# Tuning a nanobody against an XRE family regulator

The target is an XRE family transcriptional regulator from Gracilinema caldarium, possibly a single domain of it: MKYLQKKRNAKIPNMEQGIWLNYLLRTAGYSQKDIAEKAGVSRQMVQKVLYGLKTSRRIQTAIAEALGYKTWAEVLVIGRRVAA

The starting binder is a 124-residue nanobody: QVQLVESGGGLVQAGDSLTLSCAASGRTSSILEMGWFRQHPGKEREFVASILMINGLTYYADSVKGRFTISRDDVKNMVYLQMNSLKPEDTAVYYCAASRKIPVVLSPSSFQYWGQGTQVTVSS

Computed backbone of the complex, before any changes:
Amino acid sequence: MKYLQKKRNAKIPNMEQGIWLNYLLRTAGYSQKDIAEKAGVSRQMVQKVLYGLKTSRRIQTAIAEALGYKTWAEVLVIGRRVAA
Amino acid sequence: QVQLVESGGGLVQAGDSLTLSCAASGRTSSILEMGWFRQHPGKEREFVASILMINGLTYYADSVKGRFTISRDDVKNMVYLQMNSLKPEDTAVYYCAASRKIPVVLSPSSFQYWGQGTQVTVSS
Repeated sequence: MKYLQKKRNAKIPNMEQGIWLNYLLRTAGYSQKDIAEKAGVSRQMVQKVLYGLKTSRRIQTAIAEALGYKTWAEVLVIGRRVAA
Repeated sequence: QVQLVESGGGLVQAGDSLTLSCAASGRTSSILEMGWFRQHPGKEREFVASILMINGLTYYADSVKGRFTISRDDVKNMVYLQMNSLKPEDTAVYYCAASRKIPVVLSPSSFQYWGQGTQVTVSS
């Protein structure tokens, strides 16, 4: 997929994270709005968490569950696979 | 809702090459990783190779690295395993597998769809 053509260095990893997390969410049938409603937050806050600009356990848990993972730590593990 | 059908197995001699094919049909747009496992007689299925649908990155078991190549044709919904420099130790039933999420661990339990398997036999 074209948005992953250049491998990410560890300086600011969050742009590519937001892109592939959104892709995974849509493949699983969820929008950012769906995550926002589940977590009781604004969609803008979900986008900030997806791109790593903010940390929120509530939002991270909602994302992990929507993707079918047990924890956010598992989401980060698969993120390293996607970026490798 | 996803069907996988392997082909290309057979009997070959050590040093030979084979190409396995896996045809995917059904709701293939939901698949995020496809790959190959193999099962030696009396043993559990073991990982061979896989490819991520999101970006085309490939992964290989150490025992096949440098000899096997996984590739895909998205137009035909096909995944291929090119097996070069085959050894008697490569003798196994080879299974195509697919997952609806990106596995944390590349184990059989991480894949939801399986083909029926194709036998590869490498004689010395």

The site combines helical target residues (W20, Y23, L24, T27, L67, E74, V77, I78, R81 and V82) with the loop residues G68, Y69 and A84. The nanobody meets it with all three CDR loops. Numbering runs sequentially along each chain and follows no antibody scheme.

Every structure and outcome here is computed, and none has been measured in a lab. Each candidate is built from and compared with the working design, meaning the best one so far.

## 1. I54T

The binder's I54, in CDR2, rests against the target's L4, W20 and Y23 and shares a backbone hydrogen bond with M1. With threonine here, the candidate is far less likely to bind, by the model.

No reliable pose emerges, so there are no new contacts to read. Threonine keeps isoleucine's branching but is shorter and polar, probably a poor match for this greasy, aromatic patch.

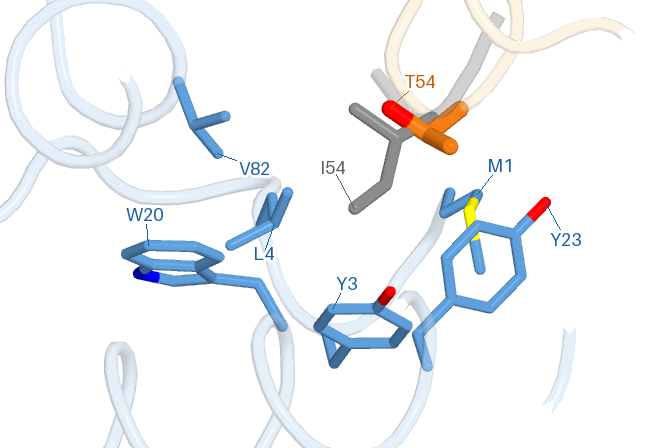
I54T overlaid on the earlier pose near M1, L4, W20 and Y23, with the old side chain gray, the new one orange and target residues blue. Each close-up shows one of several predicted models, with close polar atoms joined by dashes; the discussion ignores those that don't recur across predictions.

## 2. S30L

In CDR1, S30 only grazes the target's T27. Swapping it for leucine leaves predicted affinity about where it was.

The larger side chain finds no lasting contact, which suggests that this position lies outside the useful interface. Serine stays.

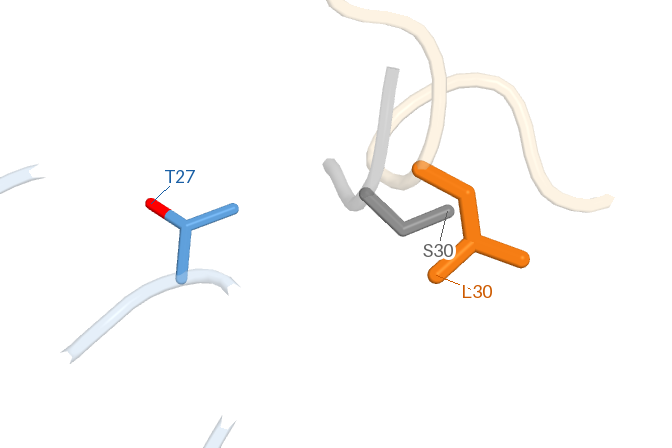
S30L beside the target's T27.

## 3. L32P

Two residues along, the binder's L32 lies against the target's L24 and T27. Proline in its place is expected to hurt.

P32 makes no consistent contact, and over in CDR2, I54 loses the target's W20. Proline has less reach than leucine and restricts the backbone, so it may both remove nonpolar packing and disturb the neighboring loop.

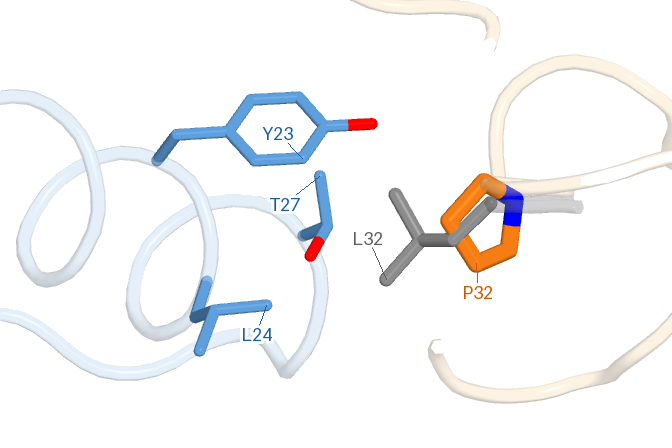
L32P with the target's Y23, L24 and T27.

## 4. L57F

L57 of CDR2 touches A84, the target's last residue. The phenylalanine candidate finishes roughly level in the prediction and is not kept.

F57 still touches A84, while the binder's L52 loses V82. A small terminal alanine probably offers little extra surface for a ring to cover.

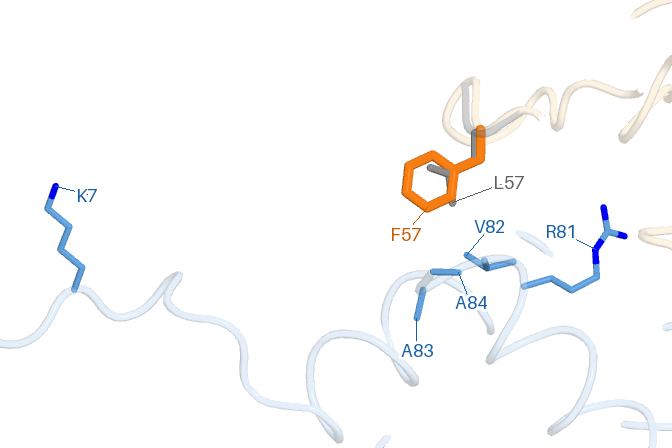
L57F near the target's R81, V82 and A84.

## 5. L52I

The binder's L52, also in CDR2, sits against the target's R81 and V82. Changing it to isoleucine makes little difference to predicted binding.

Both contacts survive. The binder's I102 picks up V82 and its V104 picks up I78, while its L32 loses T27. The spot seems to accept either branching pattern at this size, and the working design keeps leucine.

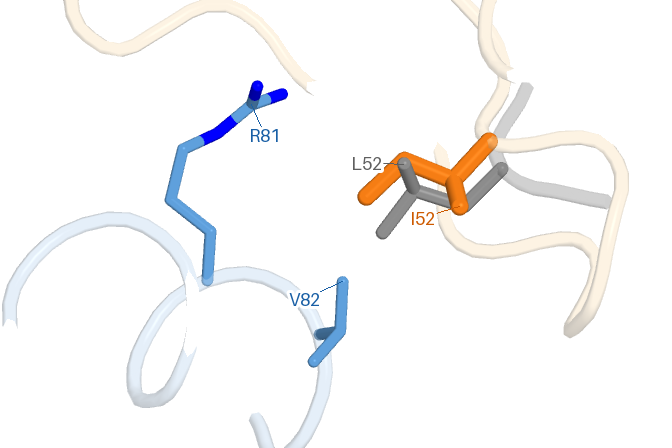
L52I against the target's R81 and V82.

## 6. P103Y

In CDR3, P103 hydrogen-bonds through its backbone to the target's R81. When it becomes tyrosine, predicted affinity falls sharply.

That bond remains, and the binder's L32, I54 and I102 even gain contacts with Y23, V82 and R81, respectively. However, the neighboring V104 comes away from the target's Y69 and E74. Accommodating a bulky ring may pull CDR3 out of its seat.

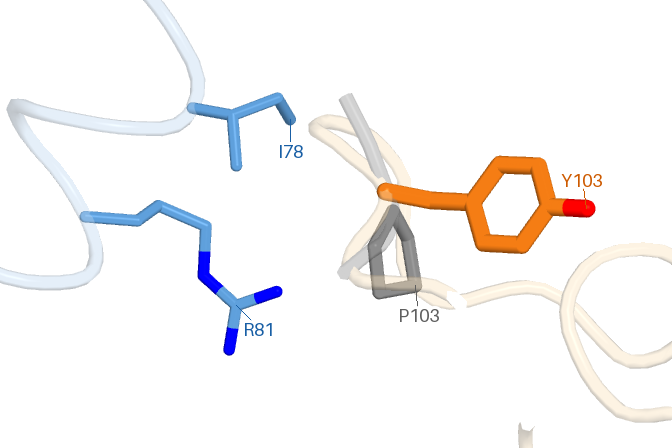
P103Y with the target's I78 and R81.

## 7. V104F

The binder's V104 nestles among the target's Y69, E74 and V77. Phenylalanine here puts the candidate far behind in the prediction.

The model cannot place this nanobody with any certainty. Both side chains are hydrophobic, so size and shape are the likely trouble: a space that suits valine may have no room for a ring.

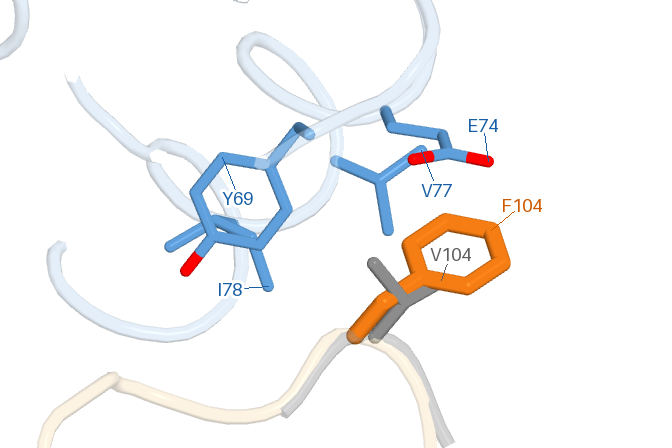
V104F among the target's Y69, E74, V77 and I78.

## 8. K101R

K101 of CDR3 donates a hydrogen bond to the backbone of the target's G68. With arginine, the nanobody is about as likely to bind, by the model.

R101 preserves the bond and also leans on G68. Either long, positively charged side chain appears able to do the job, and lysine is retained.

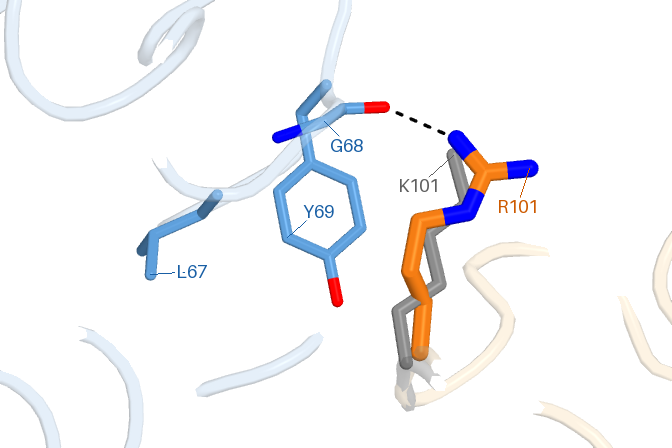
K101R near the target's L67, G68 and Y69.

## 9. I102M

Next door, I102 fits against the target's L24 and I78, and its backbone hydrogen-bonds to Y69. Replacing it with methionine is expected to hurt badly.

M102 keeps Y69 and I78 but trades L24 for R81 and V82. The binder's L57 also gains V82, and its V104 gains I78. These additions do not compensate, perhaps because flexible methionine fills the space beside L24 less snugly than branched isoleucine.

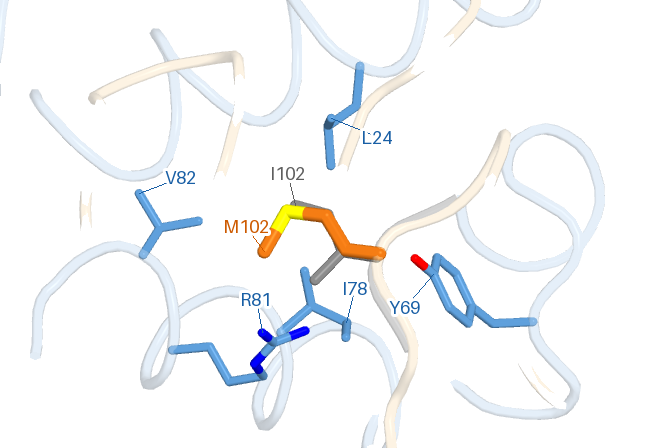
I102M with the target's L24, Y69, I78, R81 and V82.

## 10. G56S and L57A

This candidate changes two CDR2 residues: G56, which has no regular target contact, and L57, which touches A84. Predicted affinity rises, and the pair enters the working design.

Neither S56 nor A57 holds a contact with the target, and the binder's V104 loses V77, so the contacts do not explain the gain. A change in the loop's preferred shape is possible, but neither mutation can be credited alone.

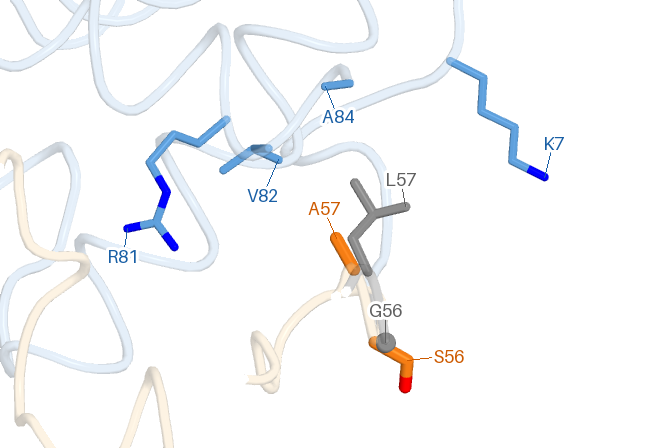
G56S and L57A near the target's K7, R81, V82 and A84.

## 11. P108A

P108, farther along CDR3, has no persistent contact with the target. Alanine leaves the prediction essentially unchanged.

A108 stays clear of the target too, and the loop apparently manages without proline's rigidity here. The mutation is not carried forward.

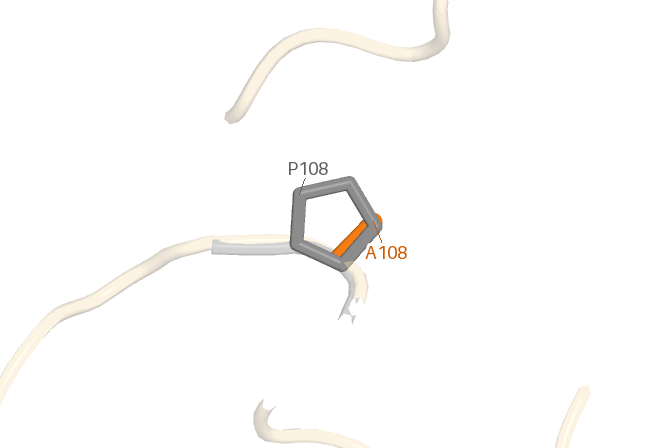
P108A with the old binder overlaid on the new pose and no target residue close enough to draw.

## 12. I54Y and P103D

In the working design, I54 contacts the target's W20 and Y23, while P103 makes its backbone bond to R81. Mutated together to tyrosine and aspartate, they give a candidate that comes out behind in the prediction.

Y54 extends its contacts to I19 and V82, and D103 keeps the backbone bond without forming a salt bridge to R81. The binder's I102 loses L24, and its V104 shifts from Y69 and E74 to V77 and I78. That rearrangement of CDR3 may be the cost, though either mutation could be responsible.

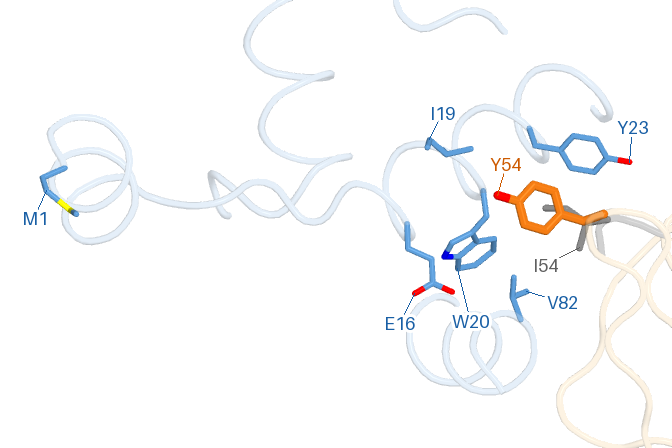
I54Y with the target's I19, W20, Y23 and V82.

## 13. Y59F

Y59 in CDR2 lies against the target's R81 and hydrogen-bonds to its backbone. Phenylalanine, which lacks only the hydroxyl, is expected to help, and it joins the working design.

The hydrogen bond disappears, but the ring stays on R81. A plausible reading is that the ring provides the useful contact, while the hydroxyl's bond does not repay the cost of taking it out of water.

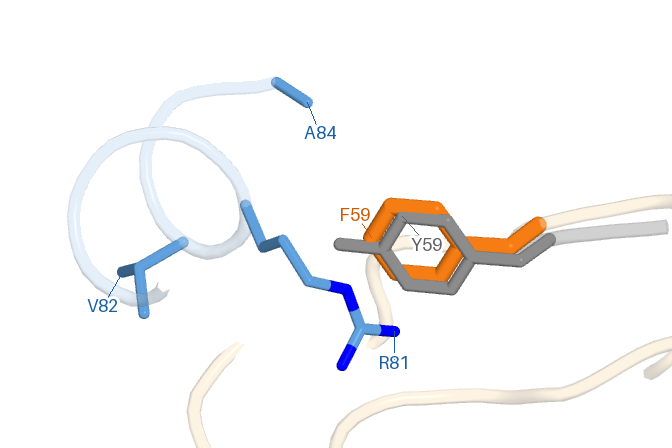
Y59F beside the target's R81, V82 and A84.

## 14. L106T

From CDR3, L106 also presses on the target's R81. With threonine at this position, predicted affinity falls.

T106 only brushes the arginine, and the binder's I102 exchanges L24 for R81. Arginine has a long hydrocarbon stem, which leucine probably covers better than a short, polar side chain can.

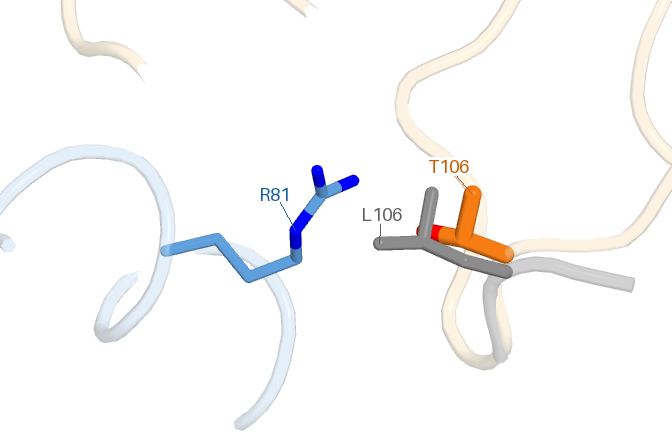
L106T next to the target's R81.

## 15. P103A

The binder's P103, whose backbone bonds to the target's R81, now becomes alanine. This candidate comes out ahead in the prediction and becomes the working design.

The backbone bond holds, the binder's S50 gains a hydrogen bond to R81, and its V104 regains V77. Alanine may let the loop settle without adding bulk. Simply removing proline seems insufficient, since tyrosine fared much worse in the prediction and the candidate containing aspartate also trailed.

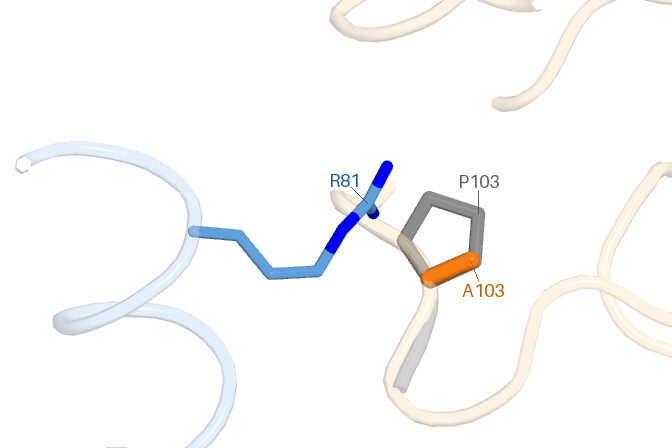
P103A next to the target's R81.

## 16. L52F and F59L

Here two CDR2 residues trade side chains. L52 touches the target's R81 and V82, and F59 by now touches both R81 and A84. The swap makes the nanobody much less likely to bind, by the model.

F52 retains its partners and the binder's I102 gains V82, but L59 loses A84 and hardly reaches R81. Losing the ring at 59, crowding position 52, or both could account for the drop.

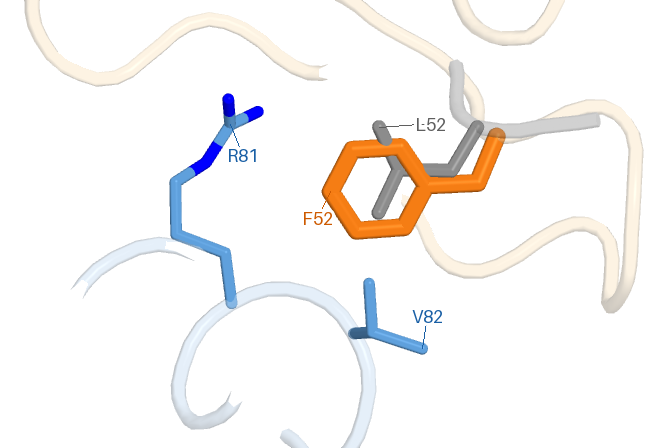
L52F against the target's R81 and V82.

## 17. A57V

In the current working design, A57 just skims the target's R81. Enlarging it to valine has no clear effect on predicted affinity, so alanine remains.

V57 restores the contact with A84 that leucine and phenylalanine made. That contact seems to matter little either way, which also cautions against crediting candidate 10's gain to its removal.

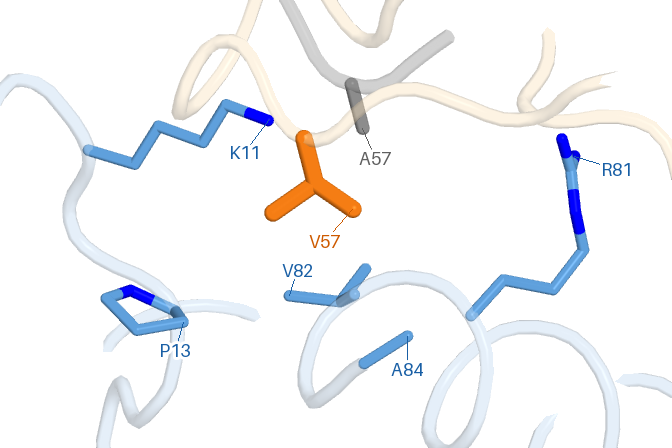
A57V near the target's R81, V82 and A84.

## 18. L32F and E33V

In CDR1, L32 rests on the target's L24 and T27, and E33 forms a salt bridge with R81. With phenylalanine and valine in their places, predicted affinity drops steeply.

The model gives no dependable pose. Valine cannot pair with arginine's charge, and phenylalanine may be too large for leucine's spot, but this candidate cannot separate the two effects.

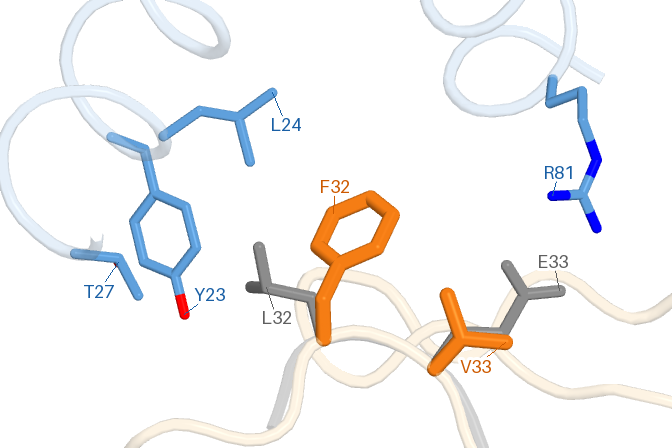
L32F and E33V overlaid on the earlier pose, with the target's Y23, L24, T27 and R81.

## 19. F59Y and L106P

The binder's F59 contacts the target's R81 and A84, and its L106 also contacts R81. Restoring tyrosine at 59 while putting proline at 106 is expected to hurt.

The pose shifts. Both new residues touch R81, but Y59 loses A84 and does not recover its former hydrogen bond. The result agrees with the preference for phenylalanine in candidate 13, although proline's constraint on CDR3 may contribute.

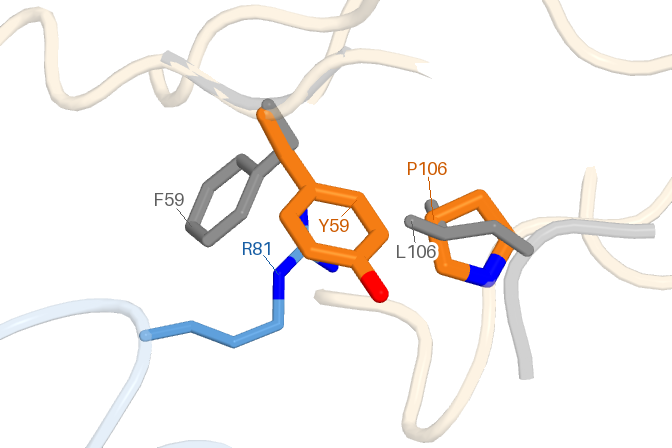
F59Y and L106P by the target's R81, with the old binder overlaid on the new pose.

## The resulting design

The best design overall is candidate 15, which carries G56S, L57A, Y59F and P103A. It comes out far ahead of the start in the prediction, with a confidently modelled interface.

Its sequence is: QVQLVESGGGLVQAGDSLTLSCAASGRTSSILEMGWFRQHPGKEREFVASILMINSATFYADSVKGRFTISRDDVKNMVYLQMNSLKPEDTAVYYCAASRKIAVVLSPSSFQYWGQGTQVTVSS

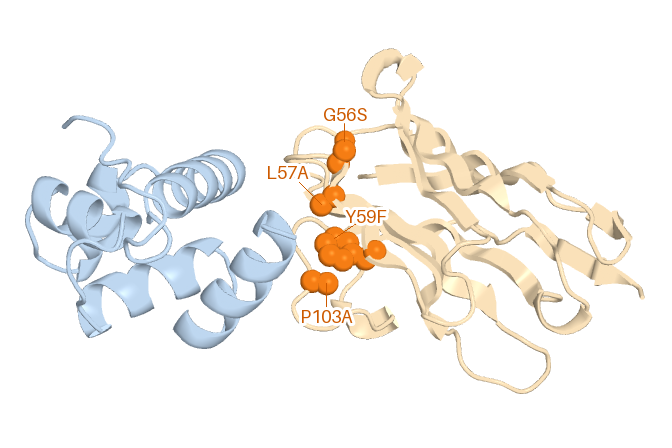
The final complex, with the target pale blue, the binder pale orange and side chains that differ from the start as orange spheres.

## What this target wants from a binder

The predictions favor surrounding the target's R81 with both polar and nonpolar partners. The binder's E33 supplies a salt bridge, S50 and the backbone of A103 supply hydrogen bonds, and L52, F59 and L106 pack against it. Phenylalanine is preferred to tyrosine at 59, alanine to proline at 103, and leucine to threonine at 106. Leucine and isoleucine both suit 52.

Elsewhere, the model favors branched hydrophobic side chains on the binder: L32 on L24 and T27, I54 on W20 and Y23, I102 on L24 and I78, and V104 on Y69, E74 and V77. Hydrogen bonds to the target's backbone come from N55 at V82 and from lysine or arginine at 101 at G68. Binder positions 30, 57 and 108 look tolerant, while S56 and A57 show a predicted benefit only as a pair.

The predictions argue against aromatic rings at 103 or 104, threonine at 54, proline at 32 and methionine at 102, as well as the combinations L32F with E33V and L52F with F59L. Extra contacts are a poor guide, since several candidates gain them and still fall behind in the prediction, each time while CDR3 loses its hold on the target's L24 or on Y69 and E74, or position 59 slips from R81.